Researcher: The target is an Lrp/AsnC family transcriptional regulator from Sphingorhabdus sp.

Target sequence: MDQLDDFDRAILTIIQEDATLAYADIGERVNLSASATLRRVQRMKENGTIIATRAILEPERVGQLLTILVEVSLENEHAATLEGTKRALIDDPQVLQCYYVTGDADLFVILAMPNMSSYKAFTDCHFLGNANIKKFKTSVVMDCVKRTTAYLL

Starting minibinder: SEEERKKEAAKQKAQKLLDQANDLLAKLYEKGNDDEVKEAMKAALLLALLLVDAIQNPDKVTKEKADKMAKDVEEIKKTYDKIDKENN

Folding the sequences together gives this model.
Amino acid sequence: MDQLDDFDRAILTIIQEDATLAYADIGERVNLSASATLRRVQRMKENGTIIATRAILEPERVGQLLTILVEVSLENEHAATLEGTKRALIDDPQVLQCYYVTGDADLFVILAMPNMSSYKAFTDCHFLGNANIKKFKTSVVMDCVKRTTAYLL
Amino acid sequence: SEEERKKEAAKQKAQKLLDQANDLLAKLYEKGNDDEVKEAMKAALLLALLLVDAIQNPDKVTKEKADKMAKDVEEIKKTYDKIDKENN
Repeated sequence: MDQLDDFDRAILTIIQEDATLAYADIGERVNLSASATLRRVQRMKENGTIIATRAILEPERVGQLLTILVEVSLENEHAATLEGTKRALIDDPQVLQCYYVTGDADLFVILAMPNMSSYKAFTDCHFLGNANIKKFKTSVVMDCVKRTTAYLL
Repeated sequence: SEEERKKEAAKQKAQKLLDQANDLLAKLYEKGNDDEVKEAMKAALLLALLLVDAIQNPDKVTKEKADKMAKDVEEIKKTYDKIDKENN
């Protein structure tokens, strides 16, 4: 991993909050010229530190009323079978995040859904009738207390 | 077979209840975050999960469980109507 200096960290802190700012404005805040700021941002894009720029949406304003957390236990974790299960979840756009984890469960899946019928269809597709799924545990989010994409830097 | 027709009828009944629960959830989301709304939301979400399970495992659904789920949908509807009338 390339090392970040204090200027890089200050730039990233600003960009995580508002990626629409001009490089001159970012540079003014961090005591760099616009050109120096540009070079640093371009380097961080090229080396994979900045992987994407995306809009953040309010889910309920786009009809995604439910966030659902699913703990999945697998029957076996053989590489080919595990990779197939992971691939199916990667390819489903309803899956926001999927983690292969330590602990009792093997996968931790985070979904966005418009309603519980959509969730039922998801479980029909991915979990029911799948011999490698030992069990799954569903938790529906009652209140999003905090959800951020910004890291402390 | 008659057993498969009974399973399909039970699934369709549970699906109708799930549709009603989904509608109540959408309406409750519009009412804000006070404790009364949050409690109704929790009841509706837990009921929706039971209904999904009932649709997926109709053999495990007794008449008593089916009747209770239908009653619970009606109770949540009454709670929503109270919340909506109180204008809070």

Modeller: Nothing here has been assayed; all structures and effects on binding are a model's predictions.

Researcher: The first round changes binder leucine 49 to arginine, in helix 2. What happens?

Modeller: It is predicted to destabilize the complex. Leu49 rests against the target's Met116, Thr138 and Val140, and with arginine the binder cannot be placed reliably. This largely nonpolar patch probably accommodates a charge poorly. The starting design remains the reference, the best so far, on which each round builds and against which it is judged.

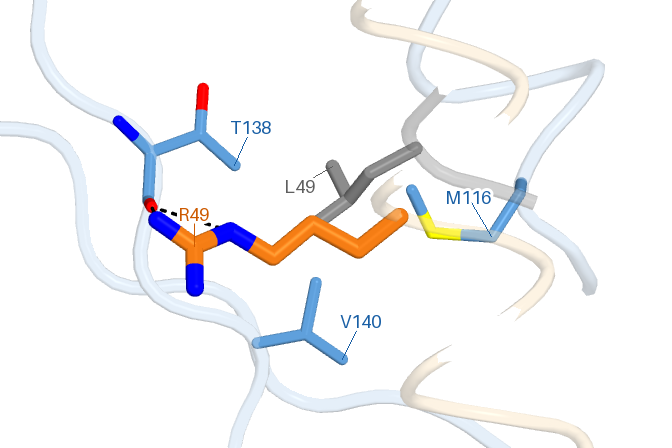
Leucine 49 to arginine, with the old side chain gray, the new one orange, and target Met116, Thr138 and Val140 blue. Dashes in these pictures mark polar contacts in a single prediction; a bond that most other predictions lack is treated as absent in the text.

Researcher: What about leucine 18 to alanine with tyrosine 29 to phenylalanine, both in helix 1?

Modeller: The pair is predicted to destabilize the complex. In the reference, Leu18 touches target Ser117 and Tyr29 touches target Leu65. The variant has no dependable pose, and the effects of shortening one side chain and removing the other's hydroxyl cannot be separated.

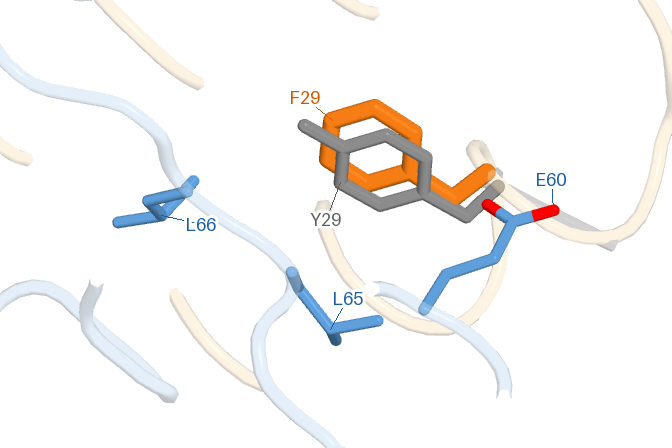
Tyrosine 29 to phenylalanine, overlaid on the earlier pose beside target Glu60, Leu65 and Leu66.

Researcher: And leucine 18 to alanine alone?

Modeller: That too is predicted to destabilize the complex, again leaving the pose uncertain. Alanine may be too short to cover the surface at target Ser117. This substitution could account for the previous result, though that does not clear Phe29.

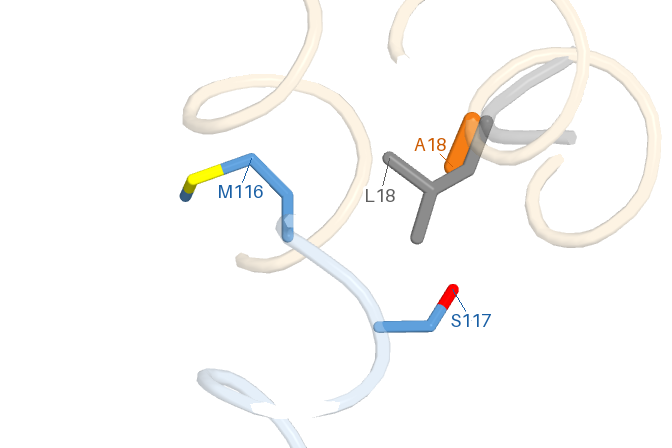
Leucine 18 to alanine, overlaid on the earlier pose beside target Met116 and Ser117.

Researcher: How does asparagine 22 to aspartate, in helix 1, fare?

Modeller: It is predicted to stabilize the complex greatly, and becomes the reference. Asn22 lies against target Asn115 and hydrogen-bonds to Ser117 and the Met116 backbone. Asp22 keeps these contacts, adds a bond to the Ser117 backbone and packs against Met116, although binder Val52 loses touch with that methionine. Target Met116 and Ser117 begin a helix, where exposed backbone NH groups likely welcome a negatively charged acceptor.

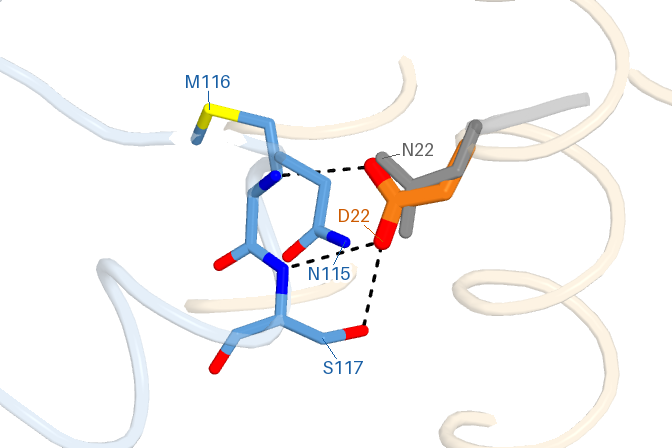
Asparagine 22 to aspartate, with target Asn115, Met116 and Ser117.

Researcher: Next come leucine 18 to tryptophan and leucine 25 to tyrosine, in helix 1.

Modeller: Together they are predicted to destabilize the complex severely. Leu18 meets target Ser117, while Leu25 only grazes target Met116. No trustworthy pose emerges with the two large rings. Crowding is plausible, but either could be responsible.

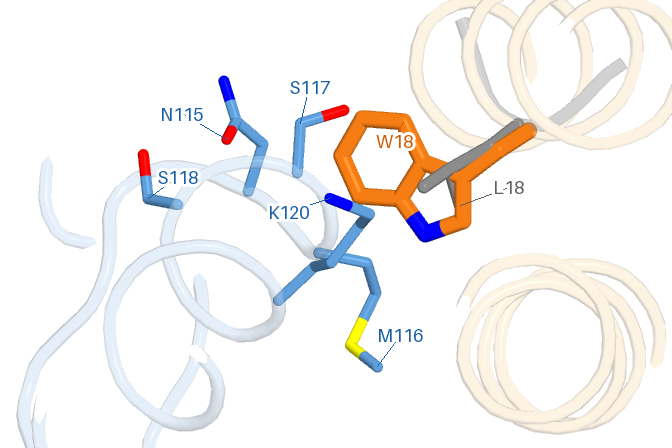
Leucine 18 to tryptophan, overlaid on the earlier pose near target Met116, Ser117 and Lys120.

Researcher: What of alanine 48 to serine with glutamine 56 to asparagine, in helix 2?

Modeller: These are predicted to destabilize the complex strongly. Ser48 still touches target Met116, but brings a hydroxyl to a nonpolar side chain. Asn56 stays against target Leu128 yet loses glutamine's hydrogen bonds to Thr123 and Asp124, presumably because it is shorter. Binder Tyr29 also leaves target Leu66. Neither substitution can be blamed alone.

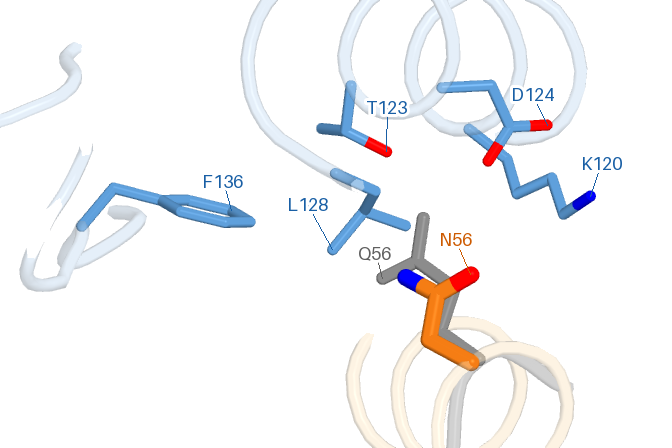
Glutamine 56 to asparagine, near target Thr123, Asp124 and Leu128.

Researcher: And leucine 18 to phenylalanine with leucine 25 to isoleucine?

Modeller: This pair is predicted to stabilize the complex, and both are carried forward. Where Leu18 meets just Ser117 on the target, Phe18 spans Met116, Ser117 and Lys120. Ile25, like leucine, merely brushes Met116. Elsewhere, binder Leu45 gains target Met116, binder Asp22 loses target Asn115, and binder Tyr29 trades target Leu65 and Leu66 for packing and a hydrogen bond with Glu60. The ring's broader coverage is a plausible cause, though it is not isolated.

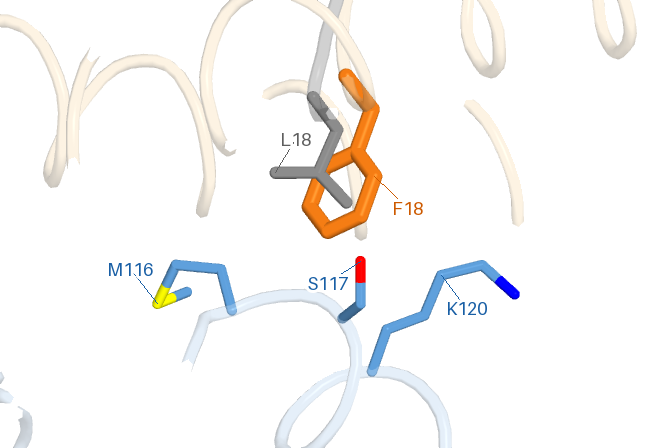
Leucine 18 to phenylalanine, with target Met116, Ser117 and Lys120.

Researcher: What does leucine 49 to proline do?

Modeller: Proline is predicted to destabilize the complex. It retains target Met116 and Thr138 but gives up Tyr119 and Val140, and binder Leu45 loses target Met116. Lacking a backbone NH, proline may also distort helix 2.

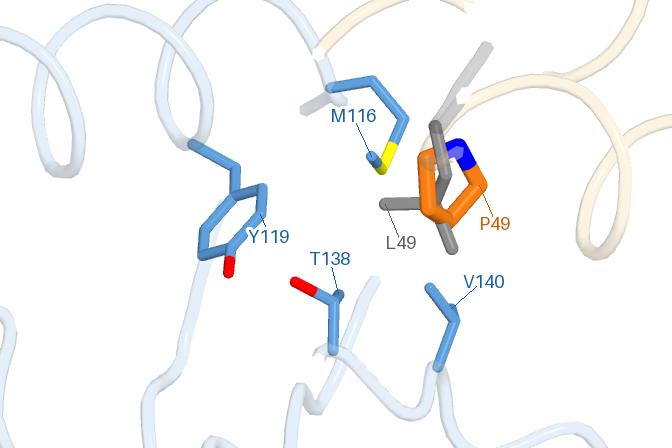
Leucine 49 to proline, with target Met116, Tyr119, Thr138 and Val140.

Researcher: How about phenylalanine 18 to histidine?

Modeller: It is predicted to destabilize the complex sharply. His18 keeps target Met116 and Ser117 but no longer reaches Lys120. Binder Tyr29 shifts from target Glu60 back to Leu65 and Leu66, and binder Leu45 loses target Met116. A smaller, more polar ring seems a poor partner for methionine and the hydrocarbon stretch of lysine.

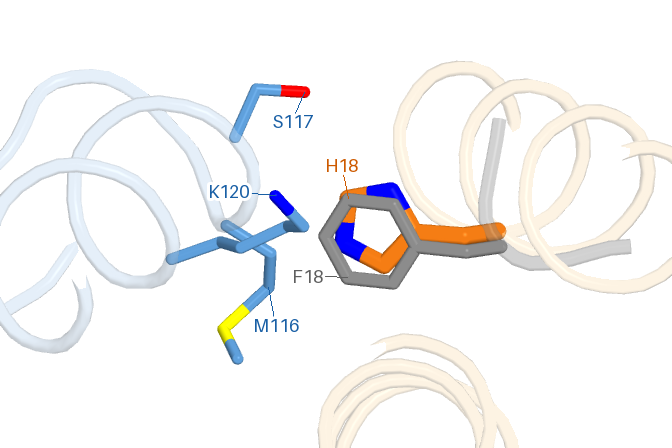
Phenylalanine 18 to histidine, with target Met116, Ser117 and Lys120.

Researcher: Then lysine 42 to glutamine with leucine 49 to isoleucine, both in helix 2?

Modeller: They are predicted to leave the complex about as stable, so the reference stands. Gln42 lies against target Met142, as lysine does. Ile49 keeps only Thr138 among leucine's target partners. Those losses have no evident cost, so the contacts do not explain the result; staying hydrophobic may suffice, or the substitutions may offset each other.

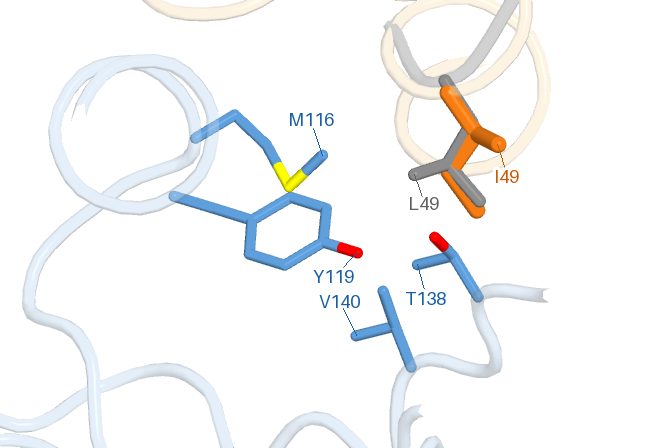
Leucine 49 to isoleucine, with target Met116, Tyr119, Thr138 and Val140.

Researcher: And lysine 42 to glycine?

Modeller: That is predicted to destabilize the complex. Gly42 scarcely reaches target Met142, and binder Tyr29 loses its hydrogen bond to target Glu60. Given the glutamine result, side-chain packing and helix support probably matter more here than charge.

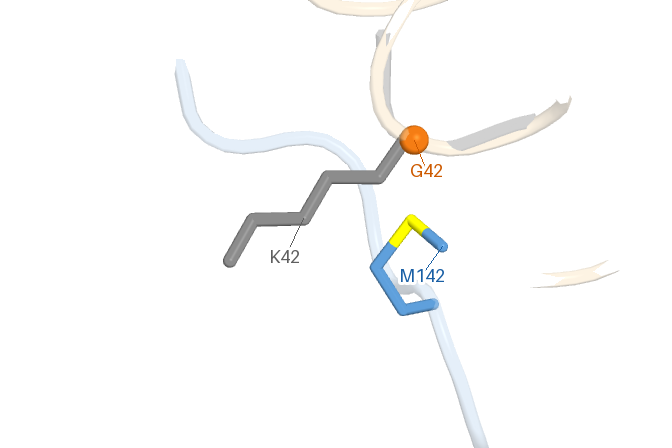
Lysine 42 to glycine, with target Met142.

Researcher: What follows from lysine 38 to arginine and alanine 48 to leucine, in helix 2?

Modeller: The combination is predicted to destabilize the complex greatly, with no reliable placement. Lys38 only skims target Met142, whereas Ala48 sits against target Met116. Leucine may not fit alanine's space, but arginine could also contribute.

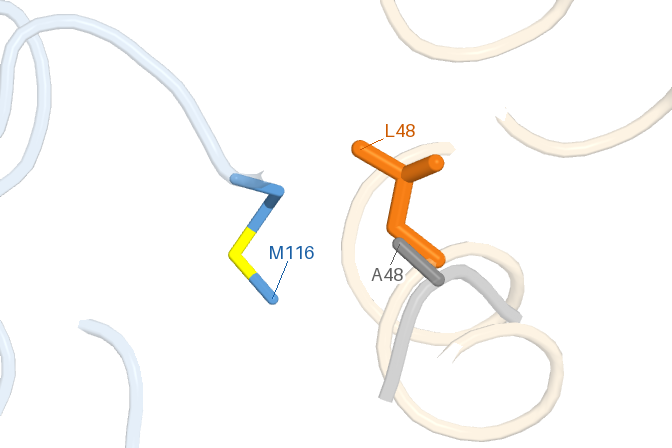
Alanine 48 to leucine, with target Met116.

Researcher: And isoleucine 25 to leucine with leucine 49 to lysine?

Modeller: These are predicted to destabilize the complex severely, and the new contacts are uncertain. Position 25, hardly touching target Met116, returns to its original residue. Lys49 would put a charge where leucine covers target Met116, Tyr119, Thr138 and Val140. The arginine round makes lysine the likelier cause, without proving it.

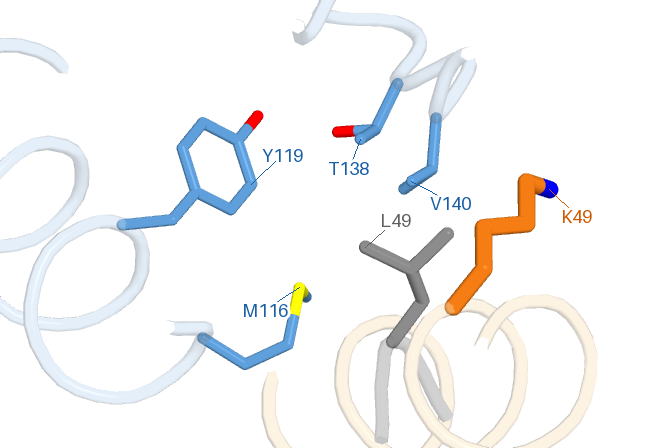
Leucine 49 to lysine, with target Met116, Tyr119, Thr138 and Val140.

Researcher: What about leucine 49 to asparagine?

Modeller: Asparagine is predicted to destabilize the complex strongly. It retains only target Thr138, while binder Val52 loses target Lys120 and binder Gln56 loses its bond to target Asp124. Since Ile49 also touches only Thr138, polarity seems a better explanation than lost packing alone.

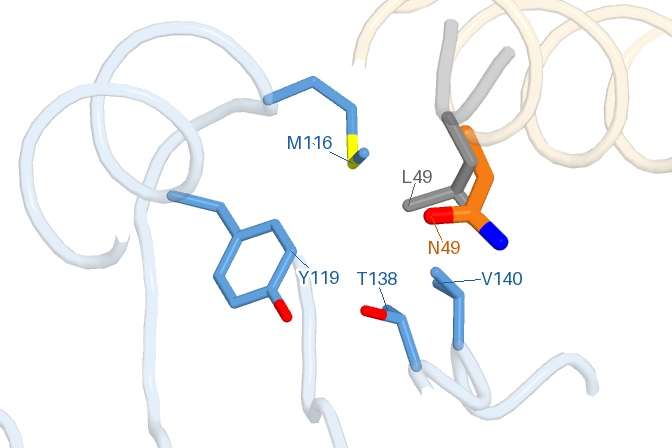
Leucine 49 to asparagine, with target Met116, Tyr119, Thr138 and Val140.

Researcher: How do methionine 41 to glutamine and valine 52 to isoleucine, in helix 2, fare?

Modeller: They are predicted to stabilize the complex, and both enter the reference. Gln41 largely gives up methionine's contact with target Met142, while Ile52, like valine, rests on target Lys120. Binder Tyr29 and Leu45 both gain target Leu66, and Tyr29 leaves target Glu60. Nonpolar packing may improve overall, but neither substitution can be credited separately.

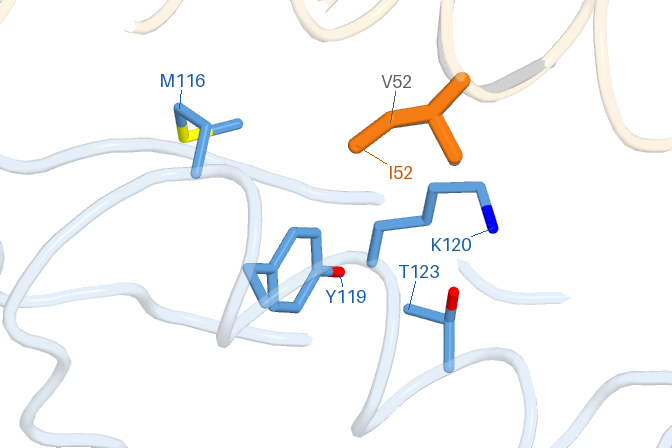
Valine 52 to isoleucine, with target Met116, Tyr119, Lys120 and Thr123.

Researcher: Which design is best overall?

Modeller: This last reference, predicted to form a far more stable complex than the start. It carries Phe18, Asp22, Ile25, Gln41 and Ile52.

Final sequence: SEEERKKEAAKQKAQKLFDQADDLIAKLYEKGNDDEVKEAQKAALLLALLLIDAIQNPDKVTKEKADKMAKDVEEIKKTYDKIDKENN

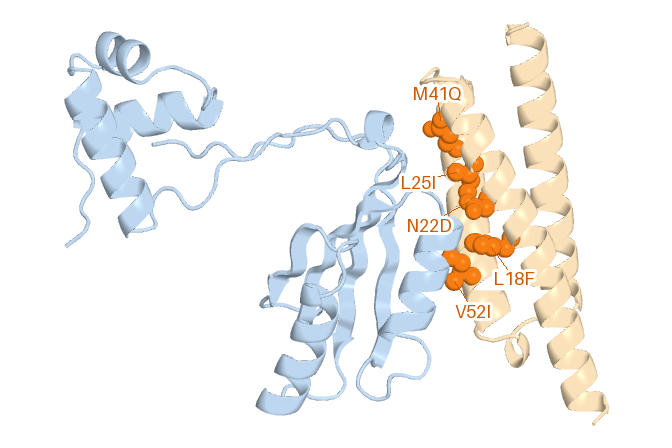
The final complex, with the target pale blue, the binder pale orange and side chains that differ from the start as orange spheres.

Researcher: So what does this target want from a binder?

Modeller: In helix 1, the predictions favor aspartate at 22, bonding to the target helix that begins at Met116 and Ser117, and phenylalanine at 18, extending to target Lys120. In helix 2, they favor a branched hydrocarbon side chain at 49, facing target Met116, Tyr119 and Thr138, and one at 42 long enough to meet target Met142. Binder Tyr29, Leu45, Ile52 and Ile55 supply the surrounding packing.

Less certainly, since the evidence comes from paired substitutions, they favor a small nonpolar residue at 48 and glutamine at 56, reaching target Thr123 and Asp124. They argue against charged or polar residues or proline at 49, alanine or histidine at 18, glycine at 42, and bulky rings at 18 and 25 together.